# Reading a minibinder interface with an MliC family protein

The target was an MliC family protein from Pedobacter, possibly a single domain of it. The site under study lay largely on strands and their connecting loops.

Target sequence: MVKKVYTAVIMAGLFLTACNVNSKKEETSSTDSTTTVTKEEIVADSLVNEDGSKLGMVFNNSKNTATLVLSGEKIELTGQKAASGIWYKNDHYELRGKGRNLELTKDGKVVFSHKDDVVESTVIDKNGKKLQMSFNNTLNKATFLLDGETIDLKGDTTGSGIQYHNQNYIYTEHQGNMELKKDGKIIFEIKK

Starting binder, an 81-residue helical minibinder: QKYKEEFKKIKESERKEYRKAFIGHPEEAEEFLEELDEKNEEFLEKIEDDDVDEDEYEDYVYQLNKKLNFLIFKLNAKINQ

The predicted pose of the binder on its target:
């Protein structure tokens, strides 16, 4: 049984083809490797601000292009060489940023901007154990780092306090008391 | 070992960005990160052996950044659907 995870990684277009360590195992398969490029690396998404403004986006990594839609206008951009973050532009428009935090300018003037509402916090218990937390209020999700493990959670609606969970973890916070449970057992807590 | 410290900073920054982007799919993200770490360690060894010129370094960093951006776009798009 082939794990879906590998397929998703390879389909994401990572230059794990430079996992070339395996590329020479089947020299005859060099022609077969060309058949694996029939699928273009394309992803579509959109960003919506609280004021209702929206930017549609289609990124084609195979062609190194981005197609944007802003207020009905279609904008075609070409990817630029960047060591960090994204950079796409044409003669009049430039898109820059990282992840979901993007800015589009037209002739140097900002015409669209989006930044997720992220609050980061680090707490240390009496024993020096560190819990790093990142709350994405735009997506209603959180990511924690504890003992080298990343824990991804979804926000819950509560009457008071804060709650996030996934299949194995529940995080609660109320009046400065913090608790993280894994499978019903407390693995981190701050009591006030 | 002209690029060593700069490349180590890039690796750490990218891993941090992956953690921020992997809401909802930690297992898939972790496997990608493991494969990426393996390639980056191989490249770091070339840097430490002074077997990397400027063009090769810039190309590697650019291609790495391009791949990471696209993976982050894909993961974000899955979350929004």
């Amino acid at each position: 049984m082939v794990k879906k995870v590998y397929t998703a990684v390879i389909m994401a277009g990572l230059f794990l083809t430079a996992c070339n360590v395996n590329s020479k195992k089947e020299e005859t398969s060099s022609t077969d490797s060309t058949t694996t490029v029939t699928k273009e690396e394309i992803v579509a998404d959109s960003l919506v601000n609280e004021d209702g403004s929206k930017l549609g986006m289609v990124f084609n990594n195979s062609k190194n292009t981005a197609t944007l839609v802003l207020s009905g206008e279609k904008i075609e951009l070409t990817g630029q060489k960047a060591a960090s973050g994204i950079w796409y532009k044409n003669d009049h428009y430039e898109l820059r940023g990282k992840g979901r935090n993007l800015e589009l300018t037209k002739d140097g003037k900002v015409v669209f901007s989006h930044k997720d509402d992220v609050v980061e916090s680090t707490v240390i218990d009496k024993n020096g154990k560190k819990l790093q937390m990142s709350f994405n209020n735009t997506l209603n999700k959180a990511t924690f780092l504890l003992d080298g493990e990343t824990i991804d959670l979804k926000g819950d609606t509560t009457g008071s306090g804060i709650q996030y969970h996934n299949q194995n973890y529940i995080y609660t916070e109320h009046q400065g008391n913090m608790e993280l449970k894994k499978d019903g057992k407390i693995i981190f807590e701050i009591k006030k | 070992q002209k690029y060593k410290e700069e490349f180590k900073k890039i690796k750490e920054s990218e891993r941090k960005e992956y953690r921020k982007a992997f809401i909802g799919h930690p297992e898939e993200a972790e496997e990608f990160l493991e494969e990426l770490d393996e390639k980056n360690e191989e490249f770091l060894e070339k840097i430490e052996d002074d077997d990397v010129d400027e063009d090769e370094y810039e190309d590697y960093v650019y291609q790495l950044n391009k791949k990471l951006n696209f993976l982050i776009f894909k993961l974000n798009a899955k979350i929004n659907q």

All structures and all gains or losses in binding were computed, and none was checked by experiment. Each candidate added mutations to the incumbent, the best binder so far, and was compared with it.

## 1. R19E and F70Y

Binder Arg19 rested on target Leu145, and Phe70 on target Glu41, Ile42, Val43 and Asn61. The candidate was predicted to bind far worse and was dropped. With no reliable pose, the charge reversal and the added hydroxyl could not be judged separately.

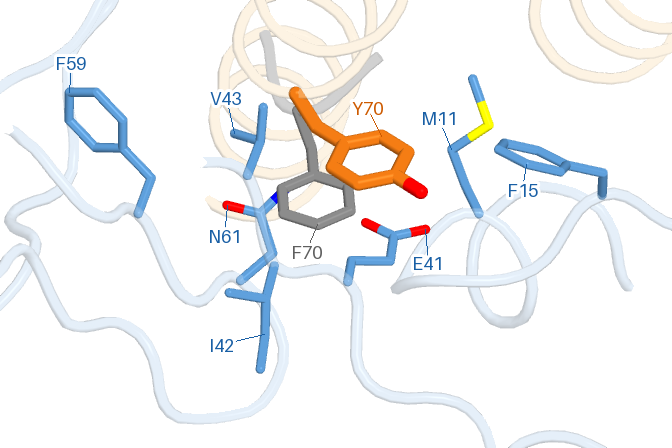
F70Y near target Glu41, Ile42, Val43 and Asn61, with the old side chain gray, the new one orange and target residues blue. The close-ups each come from a single predicted structure, whose polar contacts are dashed; some don't hold up in repeat predictions, and the text doesn't count them.

## 2. F70K and F73M

Both binder rings touched target Val43, and Phe73 also met target Phe59 and Ile86. Replacing them was predicted to destabilize the complex severely. No dependable pose emerged, perhaps because flexible chains covered this hydrophobic patch less well than rings.

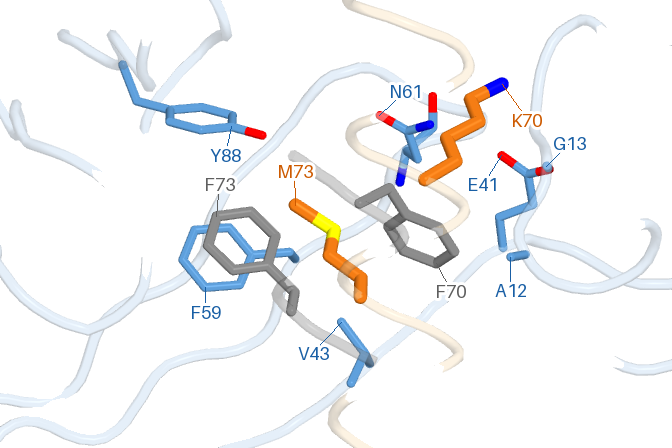
F70K and F73M, overlaid on the incumbent's pose, near target Val43, Phe59 and Asn61.

## 3. S13M and L68F

Binder Ser13 grazed target Lys98, while Leu68 had no stable target contact. This candidate ranked lower. Its placement was uncertain, leaving the cost of these larger side chains unexplained.

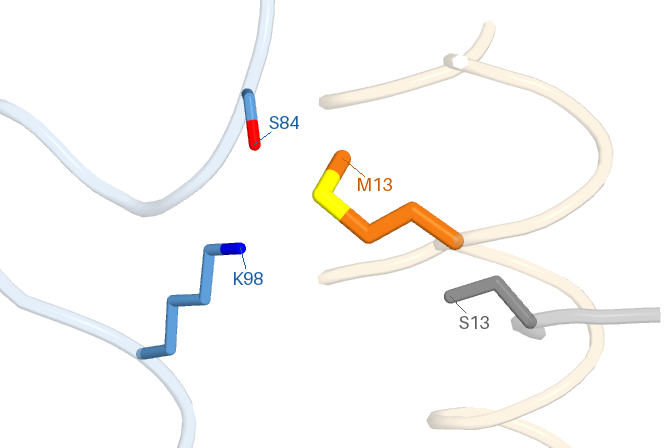
S13M near target Ser84 and Lys98.

## 4. R19Y, Y62T and N80G

Binder Arg19 touched target Leu145, Tyr62 lay against target Lys81, and Asn80 hydrogen-bonded to target Asp45. The candidate underperformed in silico. In a shifted pose, Thr62 still met Lys81 and bonded to the target's Ala82 backbone, but positions 19 and 80 disengaged, possibly outweighing that gain.

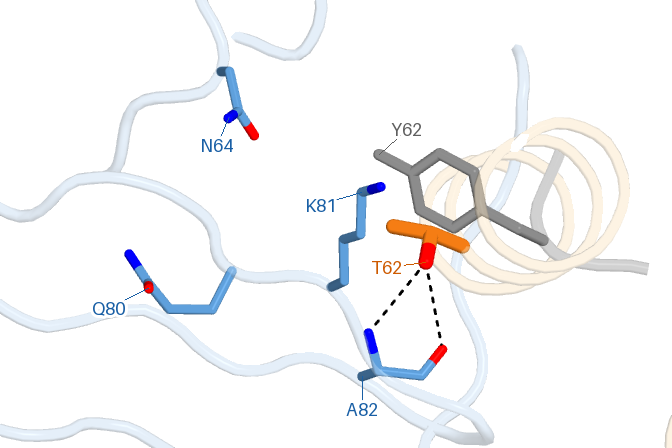
Y62T near target Gln80, Lys81 and Ala82.

## 5. P26R, F32D and Q63K

Binder Pro26 brushed target Asp152, Phe32 brushed target Ala8 and Ile10, and Gln63 made no lasting contact. A weaker binder was expected from these mutations. Arg26 reached target Phe15 and Thr150, but the pose moved and binder Lys20 lost its salt bridge to target Glu120. Exchanging a hydrophobic ring for aspartate may also have disturbed the binder's fold.

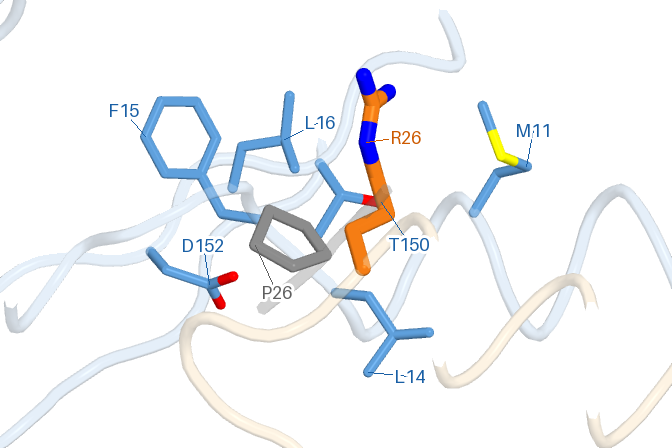
P26R near target Phe15, Thr150 and Asp152.

## 6. Y18V and F73Y

Binder Tyr18 had no steady target partner, whereas Phe73 sat on target Val43, Phe59 and Ile86. The candidate ranked far lower and yielded no trustworthy pose. A hydroxyl may have been costly in that nonpolar patch, although Y18V could also have been responsible.

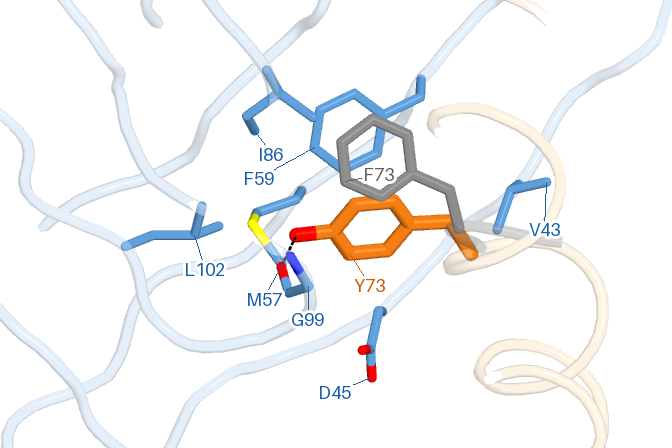
F73Y near target Val43, Met57, Phe59 and Ile86.

## 7. I23S, F70Y and N76D

Binder Ile23 touched target Lys141, Phe70 covered target residues 41 to 43 and Asn61, and Asn76 met target Arg100. This combination outperformed the starting design in silico and became the incumbent.

Asp76 formed a salt bridge with Arg100, plausibly offsetting the like charge of nearby target Asp45. Tyr70 kept residues 41 to 43, and Ser23 skimmed target Asp152. As the pose shifted, binder Asp59 paired with target Lys81. No single mutation could take the credit, but tyrosine at 70 was evidently tolerable here, casting suspicion on R19E in candidate 1.

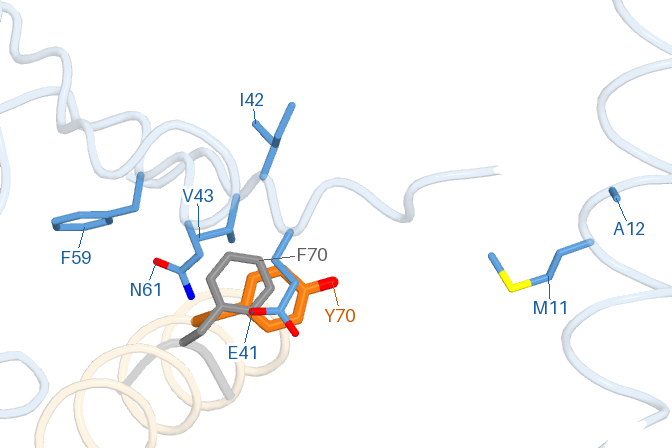
F70Y near target Glu41, Ile42 and Val43.

## 8. Y62R and N80L

Binder Tyr62 now hydrogen-bonded to target Asn64 and lay on Gln80 and Lys81. Binder Asn80 touched target Leu139 and bonded to Lys141. The candidate was expected to be a much weaker binder. No pose was dependable, but arginine could have repelled Lys81, and leucine could not supply asparagine's hydrogen bond.

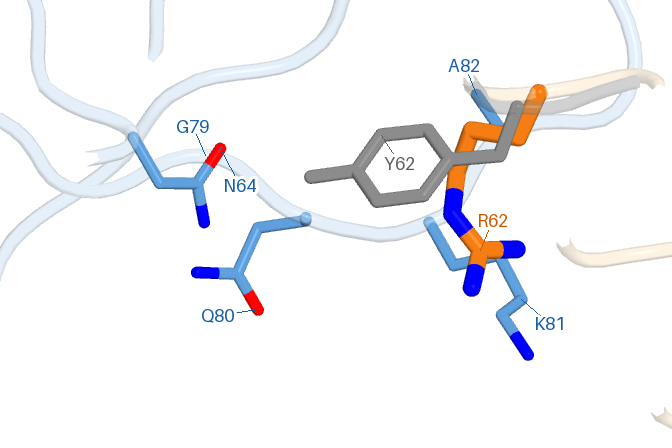
Y62R, overlaid on the incumbent's pose, near target Asn64, Gln80 and Lys81.

## 9. Y62L, Y70K and N80M

Binder Tyr62 and Asn80 held the contacts just described, and Tyr70 covered target residues 41 to 43. Predicted binding was far worse, with no convincing pose. Losing both aromatic surfaces was a plausible cause.

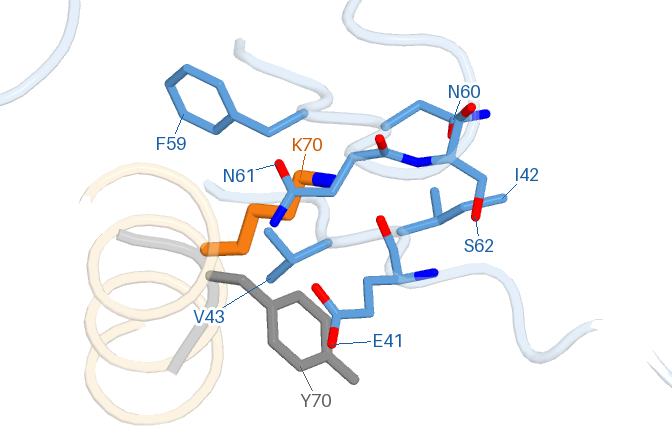
Y70K, overlaid on the incumbent's pose, near target Glu41, Ile42 and Val43.

## 10. K11Y and I72V

Binder Lys11 lacked a steady target contact, and Ile72 rested on target Gly99. The pair was predicted to stabilize the complex and was carried forward. Tyr11 remained unengaged, while Val72 kept Gly99. The binder shifted, its Glu17 gaining a salt bridge to target Lys98 and its Asn80 losing its partners. The smaller valine may have eased the fit, though its effect was not isolated.

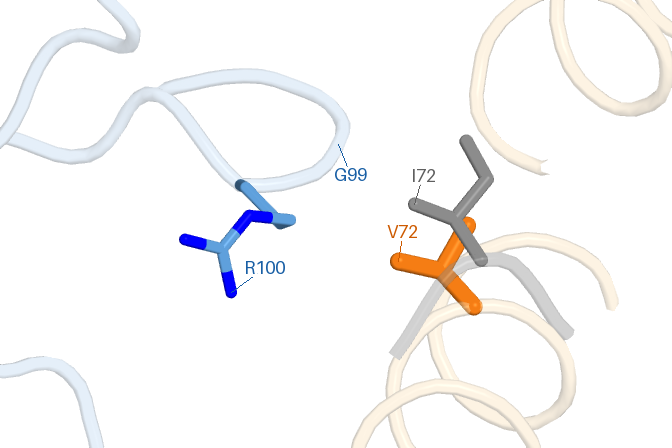
I72V near target Gly99 and Arg100.

## 11. K20Q, S23A and Y70F

Binder Lys20 touched target Thr143, Ser23 bonded to the target's Ala142 backbone and met Asp152, and Tyr70 covered target residues 41 to 43. The candidate ranked below the incumbent. Phe70 kept those contacts and added target Asn61, but Gln20 and Ala23 only grazed the target in the shifted pose. Losing serine's hydrogen bond may have contributed.

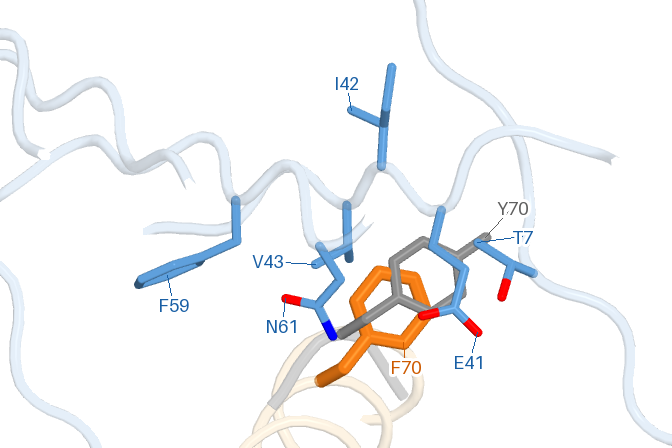
Y70F near target Glu41, Ile42, Val43 and Asn61.

## 12. L36F and L71V

Neither binder leucine touched the target consistently. The candidate was expected to be a stronger binder and took over as incumbent. The new side chains made no steady contact either, yet the pose adjusted: binder Ser13 and Leu68 engaged target Lys98 as the Glu17 salt bridge lapsed, and Asn69 reached target Phe59. Repacking within the binder may have repositioned its helices.

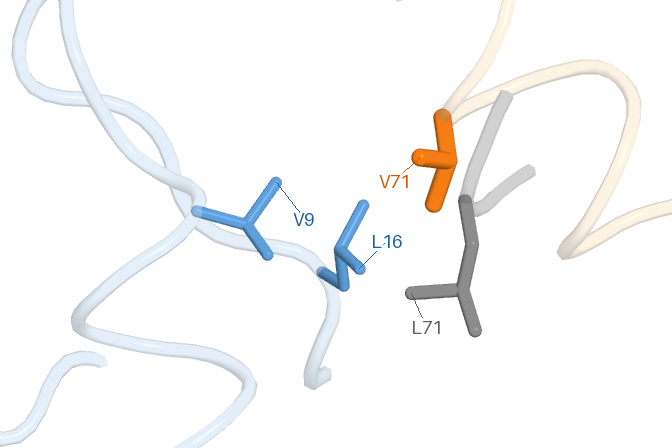
L71V near target Val9 and Leu16.

## 13. K67W and Y70N

Binder Lys67 lay on target Leu16 and formed a salt bridge with Glu41, which binder Tyr70 also touched. The candidate underperformed badly in silico. In a different pose, Trp67 found no steady partner, while Asn70 touched target Val43 and bonded to Asn61. That bond probably could not replace a charge pair and a broad ring.

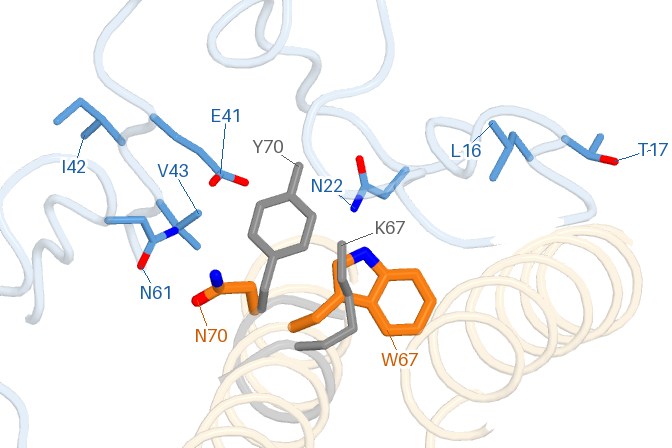
K67W and Y70N near target Leu16, Glu41, Val43 and Asn61.

## 14. L33A, E35W and Y62Q

Binder Leu33 and Glu35 had no stable target contacts, while Tyr62 lay across target Asn64, Gln80 and Lys81. This candidate was predicted to bind much worse. Gln62 hydrogen-bonded to Asn64 and the Gln80 backbone, Ala33 grazed target Met11, and Trp35 stayed unengaged. Polar bonds may have been a poor substitute for the ring, or L33A may have loosened the fold.

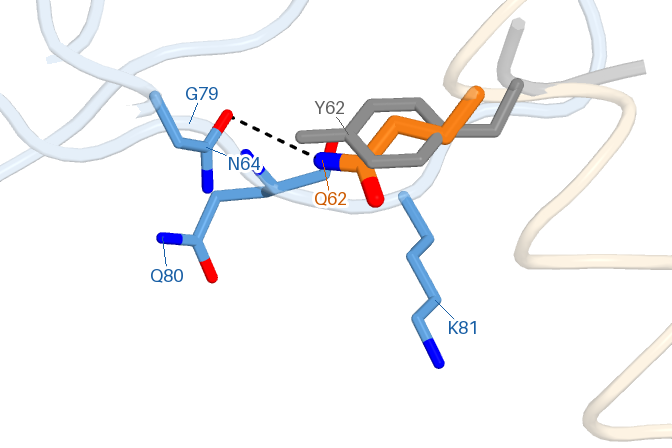
Y62Q near target Asn64, Gln80 and Lys81.

## 15. K20Q, D50G and D55E

None of these binder residues had a steady target contact by now. The candidate ranked about level with the incumbent, which was retained. The replacements were also unengaged, consistent with little effect despite a shift in pose.

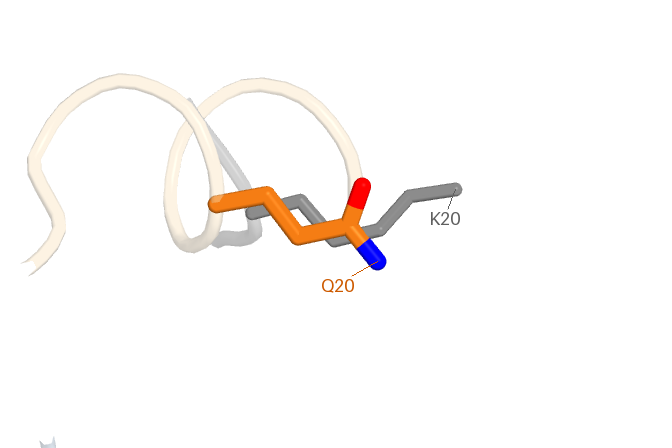
K20Q, with no target residue close enough to be drawn.

## What the target wants from a binder

Candidate 12 was the best design. It carried K11Y, I23S, L36F, F70Y, L71V, I72V and N76D, and ranked far above the start, with a confidently predicted interface.

Final sequence: QKYKEEFKKIYESERKEYRKAFSGHPEEAEEFLEEFDEKNEEFLEKIEDDDVDEDEYEDYVYQLNKKLNYVVFKLDAKINQ

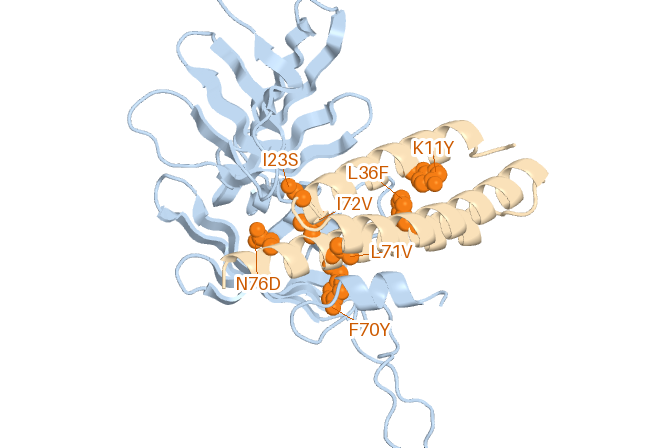
The final complex, with the target pale blue, the binder pale orange and side chains that differ from the start as orange spheres.

The binder's third helix carried most of the interface. The predictions favored aromatic side chains there: Phe73 against target Val43, Leu47, Met57, Phe59 and Leu102, a ring at 70 over target residues 41 to 43, and Tyr62 across target Asn64, Gln80 and Lys81.

Around those rings, the favored design paired binder Asp59, Lys67 and Asp76 with target Lys81, Glu41 and Arg100, respectively. Binder Asn65 hydrogen-bonded to the target backbone at Ala82 and Gly85, compact Val72 sat on target Gly99, and Ser13 and Ser23 bonded to target Lys98 and Asp152.

The predictions argued against replacing Tyr62 or Phe73, removing the ring at 70, or giving up the charge at 67. Because mutations always came in groups, these preferences remained inferences.